Engineer: The target is an endonuclease/exonuclease/phosphatase family protein from the Rhizobium/Agrobacterium group: MTAATLLHHLLGHDRNLRVISANLLMHNDAEPGGFLRFLTEQQPDVLFLQETEDRWQKAIAASGLFGYQSSSNLPARDDMKVFSRLPILSEVRLSSAQAYERYPMRLVLGTENDPLILYALHPDTPRSPARWKGRNAYLDGLADAVLSEKEGAKLIVAGDWNTPPWSPYFARFFEKSGLFFARASNVPVMTRFSRRLPFRFGSMIDHIAVSGALRLASWRVGPDFGSNHIPVVADLSFN

The starting design is an 81-residue minibinder: MDFFERIIDKAEDEGDDDLLDILSDFFYDHAMGIEDKKLKKLIKKAFEKAKSLEEILKIIQLIQQVEESDVEKVLENYLKK

Structure prediction before any mutation:
Amino acid sequence: MTAATLLHHLLGHDRNLRVISANLLMHNDAEPGGFLRFLTEQQPDVLFLQETEDRWQKAIAASGLFGYQSSSNLPARDDMKVFSRLPILSEVRLSSAQAYERYPMRLVLGTENDPLILYALHPDTPRSPARWKGRNAYLDGLADAVLSEKEGAKLIVAGDWNTPPWSPYFARFFEKSGLFFARASNVPVMTRFSRRLPFRFGSMIDHIAVSGALRLASWRVGPDFGSNHIPVVADLSFN
Amino acid sequence: MDFFERIIDKAEDEGDDDLLDILSDFFYDHAMGIEDKKLKKLIKKAFEKAKSLEEILKIIQLIQQVEESDVEKVLENYLKK
């Protein structure tokens, strides 16, 4: 248990868990300094990254904002990283839910007496019938993994889903898994956009989903850091 | 949906990966993945009426800005013009 976690309990804070998910775009030329300032201002407890490169990961690690990070090294197209203020007790890539050498990552954070279960995901973009079926199978297999978790578990499923909320496969995932996605606004908010087209054409494919042990306190997007995605930020409370 | 596939091919040929991803996801989820025959027919009619990439993008944007239950109404209004 970290000193920050203990401080939250001792001071009686109604401190929500703050989670950020960000696809940083492979070969992003932007300097990490702006993103580091954003992280410093937001003080997230958990950061889910997709399409991350060594220079971004090293800058974040050197910032001192997180005491823990994921360490899985798969030789696949896996481009995910998780940083955490909470201890990481275990991490596993889910081969039963993989598609096109992309694997969901399951992490157990916190303590054995009060675990927080994370699933990080980045299924492939549905650019062909085969990749579309692969994305759908990835989500279906992930829903199976979620169903195997202990009743009442604190679960967070986050990342770049490559699946918008109006997709039937988005609905199928939530119907099967019993999770809820964190969305606090009825105004459409694009999280992935075309940088070449007129203003605001894009899709909403970056999501944070939770089990019933958690509740959404707020949801918003962050600034542009040179990616074709913008970060999503969720403040969650425990029940 | 031969014309929609040609538009995806055009985005690929122009090297616009962001546009390709957005269009491909929309196509497969709404053209291939939807089993509601009335909605699928309305989407097909709307795209067949469109005469340019810009009109296709406007249809997609309209659909993305409403709840699923309202999509039929939005498409019916678009088709009235």
């Amino acid at each position: 248990m970290t000193a920050a976690t203990l401080l939250h309990h001792l001071l009686g804070h109604d401190r929500n868990l703050r989670v950020i998910s960000a696809n940083l775009l492979m070969h992003n030329d932007a300097e990490p300094g702006g993103f580091l300032r954003f992280l410093t201002e937001q003080q997230p407890d958990v950061l889910f990254l997709q399409e991350t490169e060594d220079r971004w990961q090293k800058a974040i690690a050197a910032s001192g904002l997180f005491g823990y990070q994921s360490s899985s090294n798969l030789p696949a197209r896996d481009d995910m990283k998780v940083f955490s203020r909470l201890p990481i007790l275990s991490e596993v890539r889910l081969s039963s839910a993989q598609a096109y050498e992309r694997y969901p990552m399951r992490l157990v954070l916190g303590t054995e007496n009060d675990p927080l279960i994370l699933y990080a995901l980045h299924p492939d973009t549905p650019r062909s019938p085969a990749r579309w079926k692969g994305r759908n199978a990835y989500l279906d297999g992930l829903a199976d993994a979620v169903l195997s978790e202990k009743e009442g578990a604190k679960l967070i499923v986050a990342g770049d889903w490559n699946t918008p909320p109006w997709s039937p496969y988005f609905a199928r995932f939530f119907e099967k898994s019993g999770l809820f996605f964190a969305r606090a606004s009825n105004v459409p908010v694009m999280t992935r956009f075309s940088r070449r087209l007129p203003f605001r054409f894009g899709s909403m494919i970056d999501h944070i989903a939770v089990s019933g042990a958690l509740r959404l306190a707020s949801w918003r997007v962050g600034p542009d850091f040179g990616s074709n995605h913008i970060p999503v930020v969720a403040d969650l409370s425990f029940n | 949906m031969d014309f929609f596939e040609r538009i995806i091919d055009k985005a690929e040929d122009e090297g616009d990966d962001d546009l390709l991803d957005i269009l491909s996801d929309f196509f497969y989820d709404h053209a291939m993945g939807i089993e509601d025959k009335k909605l699928k027919k309305l989407i097909k009619k709307a795209f067949e009426k469109a005469k340019s990439l810009e009109e296709i993008l406007k249809i997609i944007q309209l659909i993305q800005q409403v709840e699923e239950s309202d999509v039929e109404k939005v498409l019916e209004n678009y088709l009235k013009k």

Where do they meet?

Analyst: Mostly on target loops. The binder's second helix sets acidic side chains against the target's R127, R135 and R192, while its second and fourth helices both touch the target's W166 and F201. Every structure and binding effect here is an in silico prediction, with nothing measured. Residues numbered above 81 are always the target's; the others we discuss are the binder's.

Engineer: Each trial is compared with the best design so far, the parent sequence. What does M32E/Q64M do?

Analyst: It outperforms the start in silico and becomes the parent sequence. In the fourth helix, M64 gives up glutamine's hydrogen bond to the target's G202 backbone, but keeps W166 and adds P164, both ring surfaces that suit methionine. Loop residue 32 touches W132 either way. Better nonpolar packing is a plausible cause, though the two swaps can't be separated.

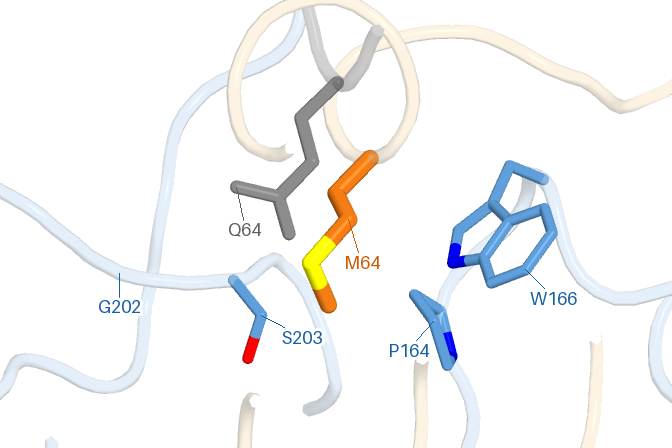
Q64M near the target's P164, W166, G202 and S203, with the old side chain gray, the new one orange and target residues blue. The close-ups each come from a single predicted structure, whose polar contacts are dashed; some don't hold up in repeat predictions, and the text doesn't count them.

Engineer: What about D17E/V71L?

Analyst: That pair underperforms badly in silico. E17 keeps the salt bridge to the target's R127, and L71 loses only a marginal touch on W166. Elsewhere, the binder's F26 and D29 come off W166 and E14 loses its backbone hydrogen bond to R196, so the damage may be indirect.

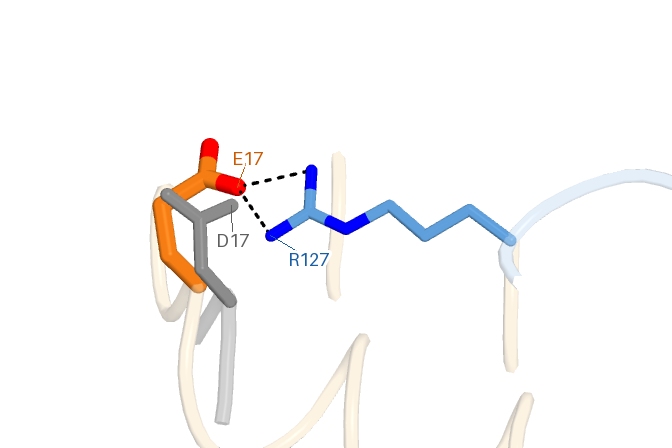
D17E beside the target's R127.

Engineer: And E14D/D21G?

Analyst: In silico, it underperforms the parent sequence. D14 retains the backbone hydrogen bond to R196, but G21 has no side chain to bridge the target's R127 and R192 or rest against T125. Glycine also tends to loosen a helix, making it the likelier culprit.

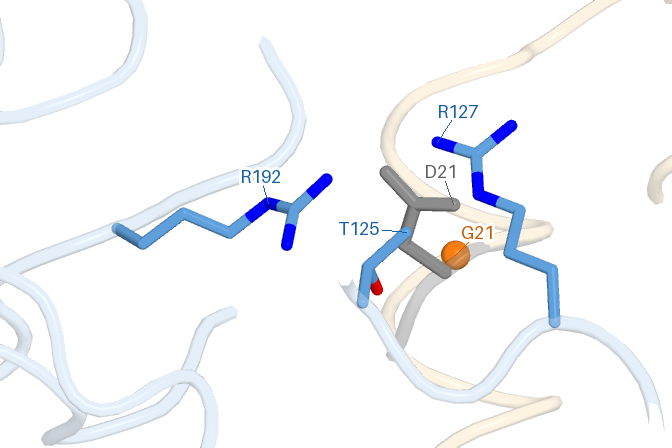
D21G with the target's T125, R127 and R192.

Engineer: How does D16H/L20D fare?

Analyst: It underperforms by a wide margin in silico. Loop residue 16 trades its hydrogen bond to the target's S194 and contact with R196 for packing against L197. D20 forms no lasting contact where leucine lay against R127, and the binder's D17 switches from R127 to R196. Another acid in this already acidic stretch may upset the pairing.

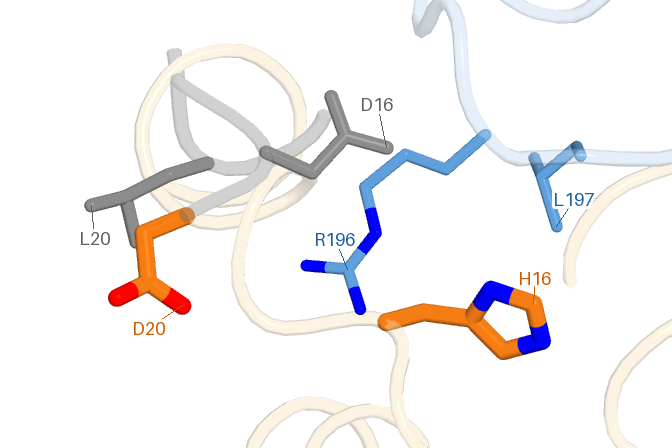
D16H/L20D with the target's R196 and L197, the old binder overlaid on the new pose.

Engineer: What happens with F26R/D29T, both in the second helix?

Analyst: The design heavily underperforms in silico, and no reliable bound structure emerges. In the parent sequence, F26 lies against the target's W166, while D29 hydrogen-bonds to W132 and S167 and pairs with R135. Losing an aromatic contact and a charged anchor together may be too much.

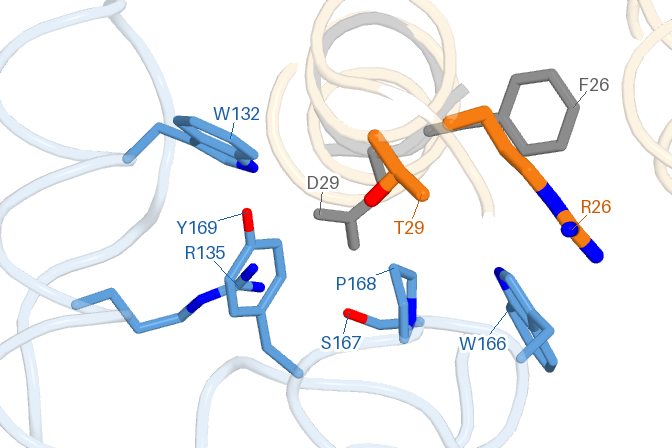
F26R/D29T with the target's W132, R135, W166, S167, P168 and Y169.

Engineer: And Q65S/V66A, where the fourth helix ends?

Analyst: This trial underperforms sharply in silico. Serine hardly reaches the target's P188, which glutamine rested against, and A66 loses the backbone hydrogen bond that V66 made with W166. Alanine has the same backbone groups, so the smaller side chains probably let this segment shift.

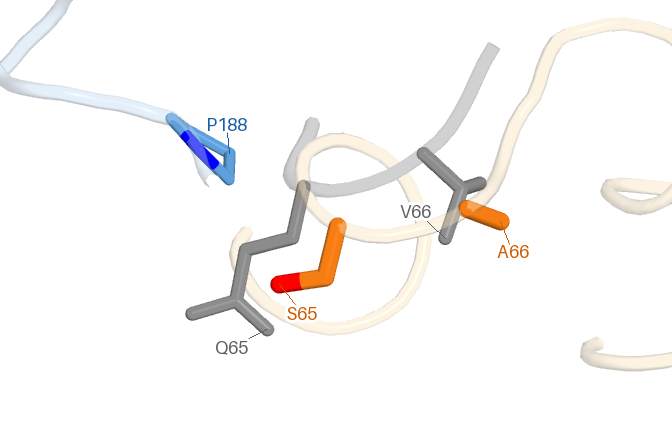
Q65S/V66A near the target's P188, the old binder overlaid on the new pose.

Engineer: What does F26I do alone?

Analyst: It underperforms in silico. Isoleucine still touches the target's W166, but the binder's I34 loses that tryptophan, M64 loses P164, and Q61 loses its hydrogen bond to G202. A flat aromatic ring seems to support this patch better than a smaller, branched side chain.

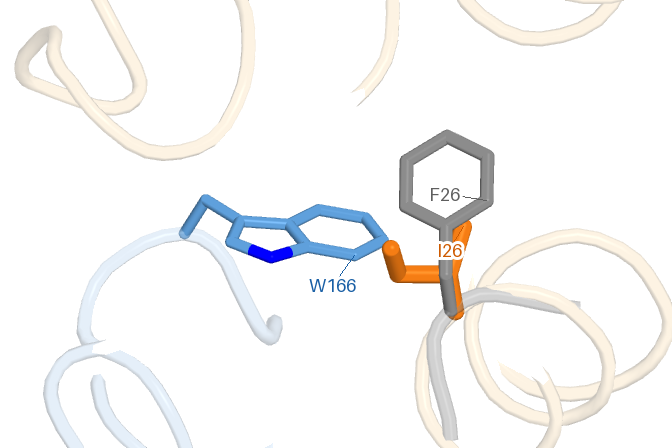
F26I against the target's W166.

Engineer: And Q65N alone?

Analyst: Q65N outperforms in silico and joins the parent sequence. Where glutamine leaned on the target's P188, asparagine hydrogen-bonds to the backbones of G202 and M204 and nestles against M190, S203 and M204. The binder's M64 also gains a backbone bond with W166. One methylene less apparently puts the amide in the right register, outweighing losses such as D21's salt bridge to R192.

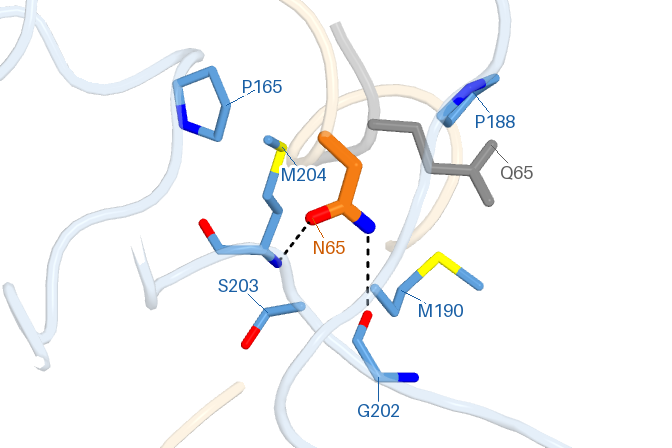
Q65N among the target's P165, P188, M190, G202, S203 and M204.

Engineer: How about D16Y/D17E?

Analyst: In silico, the pair underperforms severely. Y16 lies against the target's R196 and L197 but drops the S194 hydrogen bond, and E17 no longer holds R127. The binder's D18 also lets go of N228 and its salt bridge to R195. Short aspartates may suit this turn, although neither swap is tested alone.

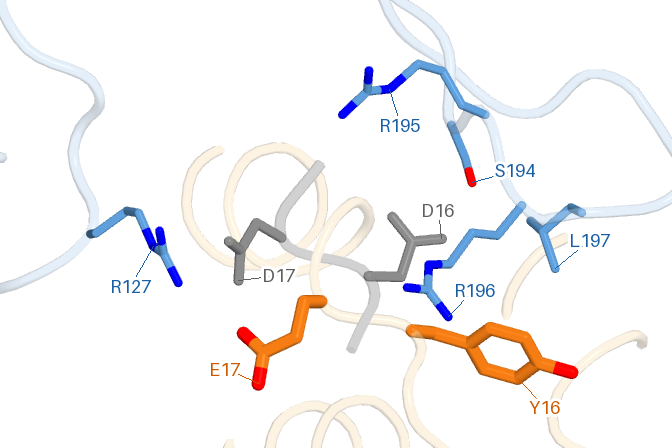
D16Y/D17E with the target's R127, S194, R195, R196 and L197.

Engineer: What comes of D29P/E54Q?

Analyst: It underperforms the parent sequence in silico. Residue 54, in the fourth helix, touches the target's F199 either way. P29 meets W166 but gives up aspartate's bonds to W132, S167 and R135. Proline can also disrupt a helix, so it is the stronger suspect.

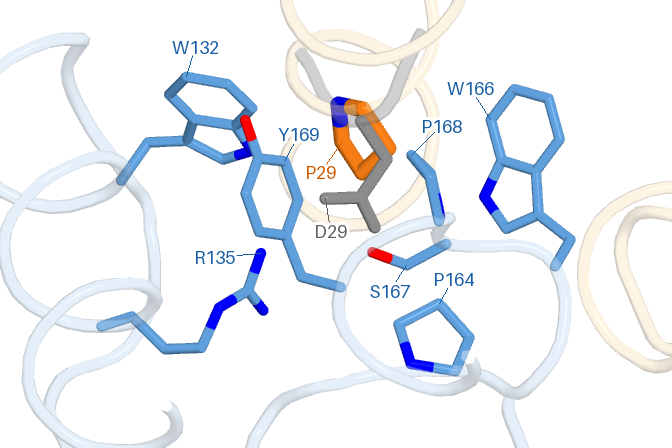
D29P with the target's W132, R135, P164, W166, S167, P168 and Y169.

Engineer: And L19H/Y28L, in the second helix?

Analyst: They underperform drastically in silico, leaving no trustworthy pose to inspect. Beforehand, L19 sits on the target's nonpolar L197 and F201, and Y28 covers S128, P129 and W132. Histidine is more polar and leucine lacks tyrosine's broad ring, so both patches could suffer.

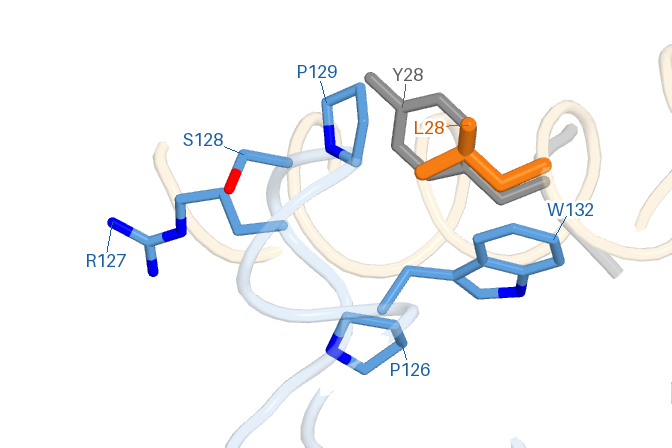
Y28L with the target's P126, R127, S128, P129 and W132.

Engineer: What about D17S/Y28R?

Analyst: This one underperforms in silico. R28 keeps tyrosine's partners and adds hydrogen bonds to the target's backbone at P126 and R127. However, S17 cannot form a salt bridge with R127, and the binder's L20 slips off that arginine too. Removing an acid and adding a positive charge near R127 may cost more than the new bonds return.

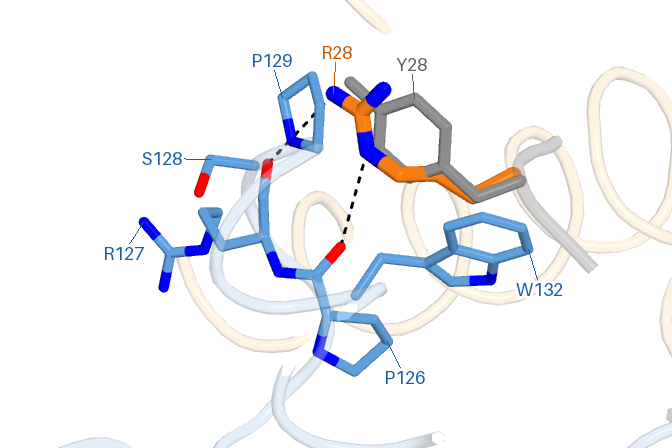
Y28R along the target's P126, R127, S128, P129 and W132.

Engineer: How does M64E compare?

Analyst: This single swap greatly underperforms in silico. Glutamate still touches the target's W166, but loses P164 and the backbone hydrogen bond with W166. The binder's Q61 and N65 both lose their bonds to G202. A charge seems poorly tolerated where methionine fits between nonpolar rings.

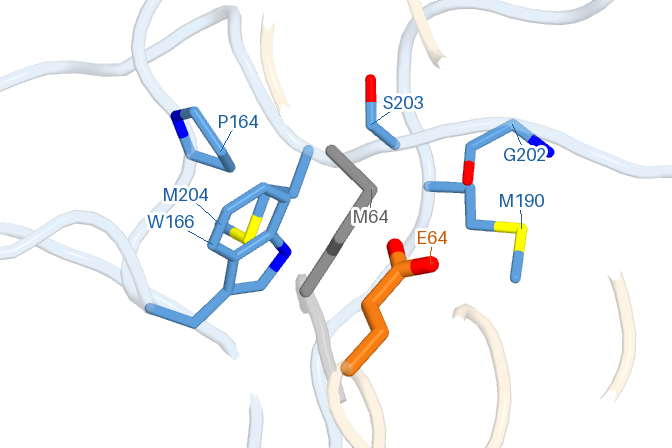
M64E with the target's P164, W166, M190, G202, S203 and M204.

Engineer: And L20Y/D25T, in the second helix?

Analyst: The pair outperforms in silico, so both swaps enter the parent sequence. Y20 lies against the target's R127, as leucine did, and adds a hydrogen bond to its backbone. T25 stays on P126 and P164 but forfeits the salt bridge to R135, while the binder's D18 and D21 gain bridges to R192. Either swap could account for the gain.

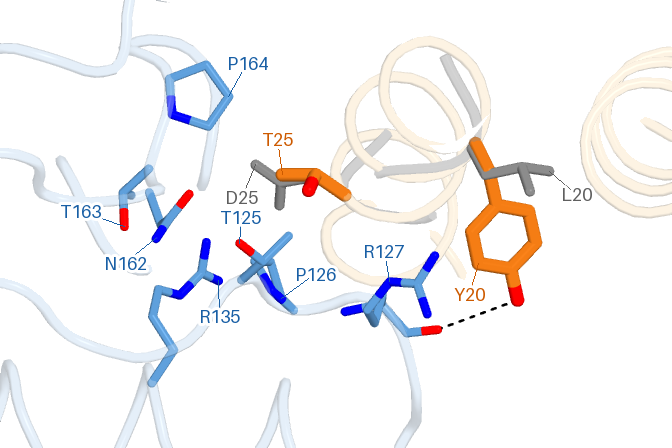
L20Y/D25T with the target's T125, P126, R127, R135, N162, T163 and P164.

Engineer: What does T25W/E67L give?

Analyst: A design that underperforms in silico. W25 reaches further, adding the target's T125, R192, S203 and I205, and loop residue 67 moves from F181 to F170. Meanwhile the binder's L23 leaves F201, and I34 and I43 leave W166. The bulky ring may gain its contacts by displacing others, though E67L could contribute.

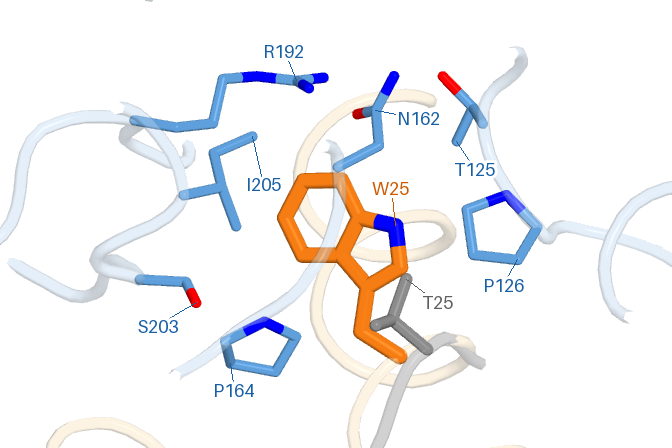
T25W with the target's T125, P126, N162, P164, R192, S203 and I205.

Engineer: And D29E/N65F?

Analyst: In silico it underperforms, and by a lot. E29 preserves aspartate's bonds to the target's W132, S167 and R135. F65 spreads over P188, V189 and M190, but its ring cannot replace asparagine's hydrogen bonds to G202 and M204. That loss is a likely cause, although the binder's D17 and Y20 also lose their bonds to R127.

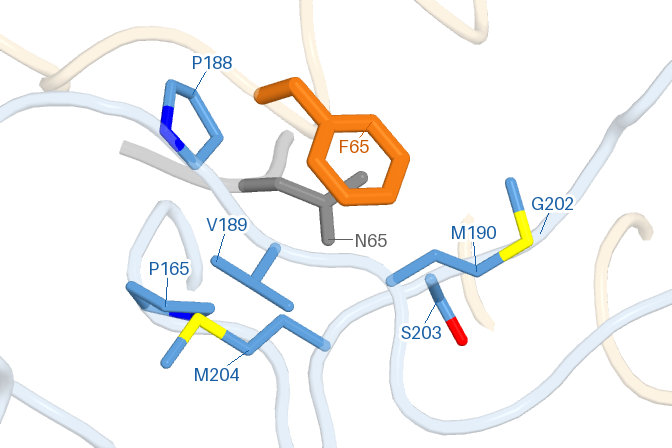
N65F with the target's P165, P188, V189, M190, G202, S203 and M204.

Engineer: How about L23K/T25V?

Analyst: These swaps underperform substantially in silico. V25 touches the target's P126 and P164 just as threonine does, whereas K23 loses leucine's contact with F201 and finds no stable partner. A charge beside that nonpolar patch is the more probable problem.

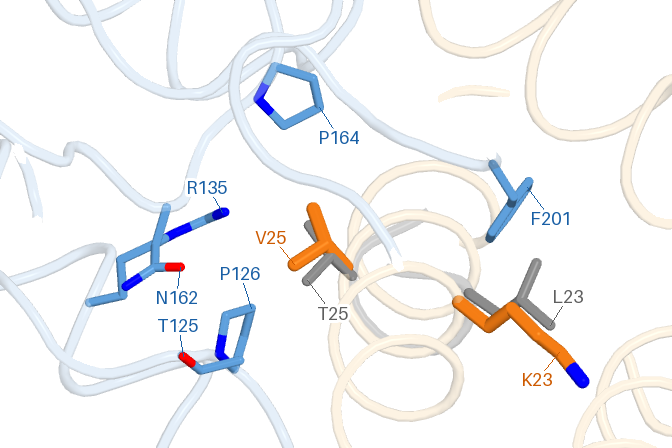
L23K/T25V with the target's T125, P126, R135, N162, P164 and F201.

Engineer: Which design is best overall?

Analyst: The one carrying L20Y/D25T/M32E/Q64M/Q65N. It far outperforms the start in silico, and its interface is predicted with confidence: MDFFERIIDKAEDEGDDDLYDILSTFFYDHAEGIEDKKLKKLIKKAFEKAKSLEEILKIIQLIMNVEESDVEKVLENYLKK

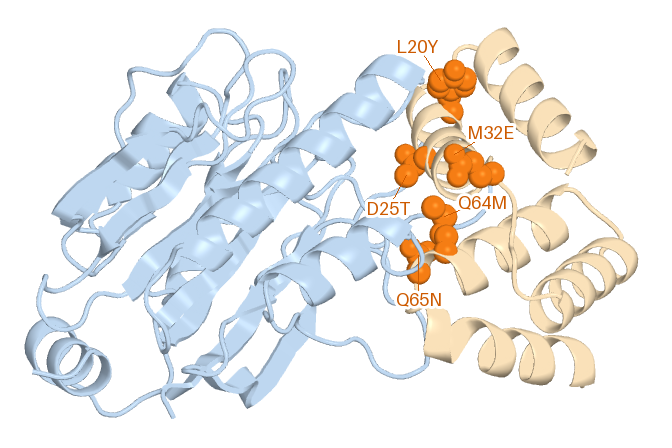
The final complex, with the target pale blue, the binder pale orange and side chains that differ from the start as orange spheres.

Engineer: So what does this target want from a binder?

Analyst: The predictions favor aspartates at binder positions 17, 18, 21 and 29, facing the target's R127, R192, R195 and R135. They favor leucines at 19 and 23 against F201, phenylalanine at 26 against W166, and methionine at 64 beside P164. Tyrosines at 20 and 28 line the stretch from R127 to W132, with a compact threonine at 25 between the target's prolines. Asparagine at 65 bonds to the backbone of G202 and M204, and V66 pairs its backbone with W166.

The evidence is cleanest at 26, 64 and 65, where single swaps isolate the effect; the rest leans on paired swaps and contacts. The predictions disfavor charge at 64 and probably 23, replacing the aspartates at 16 and 17, glycine or proline in the second helix, and bulky rings at 25 or 65, where touching more of the target brings no predicted gain.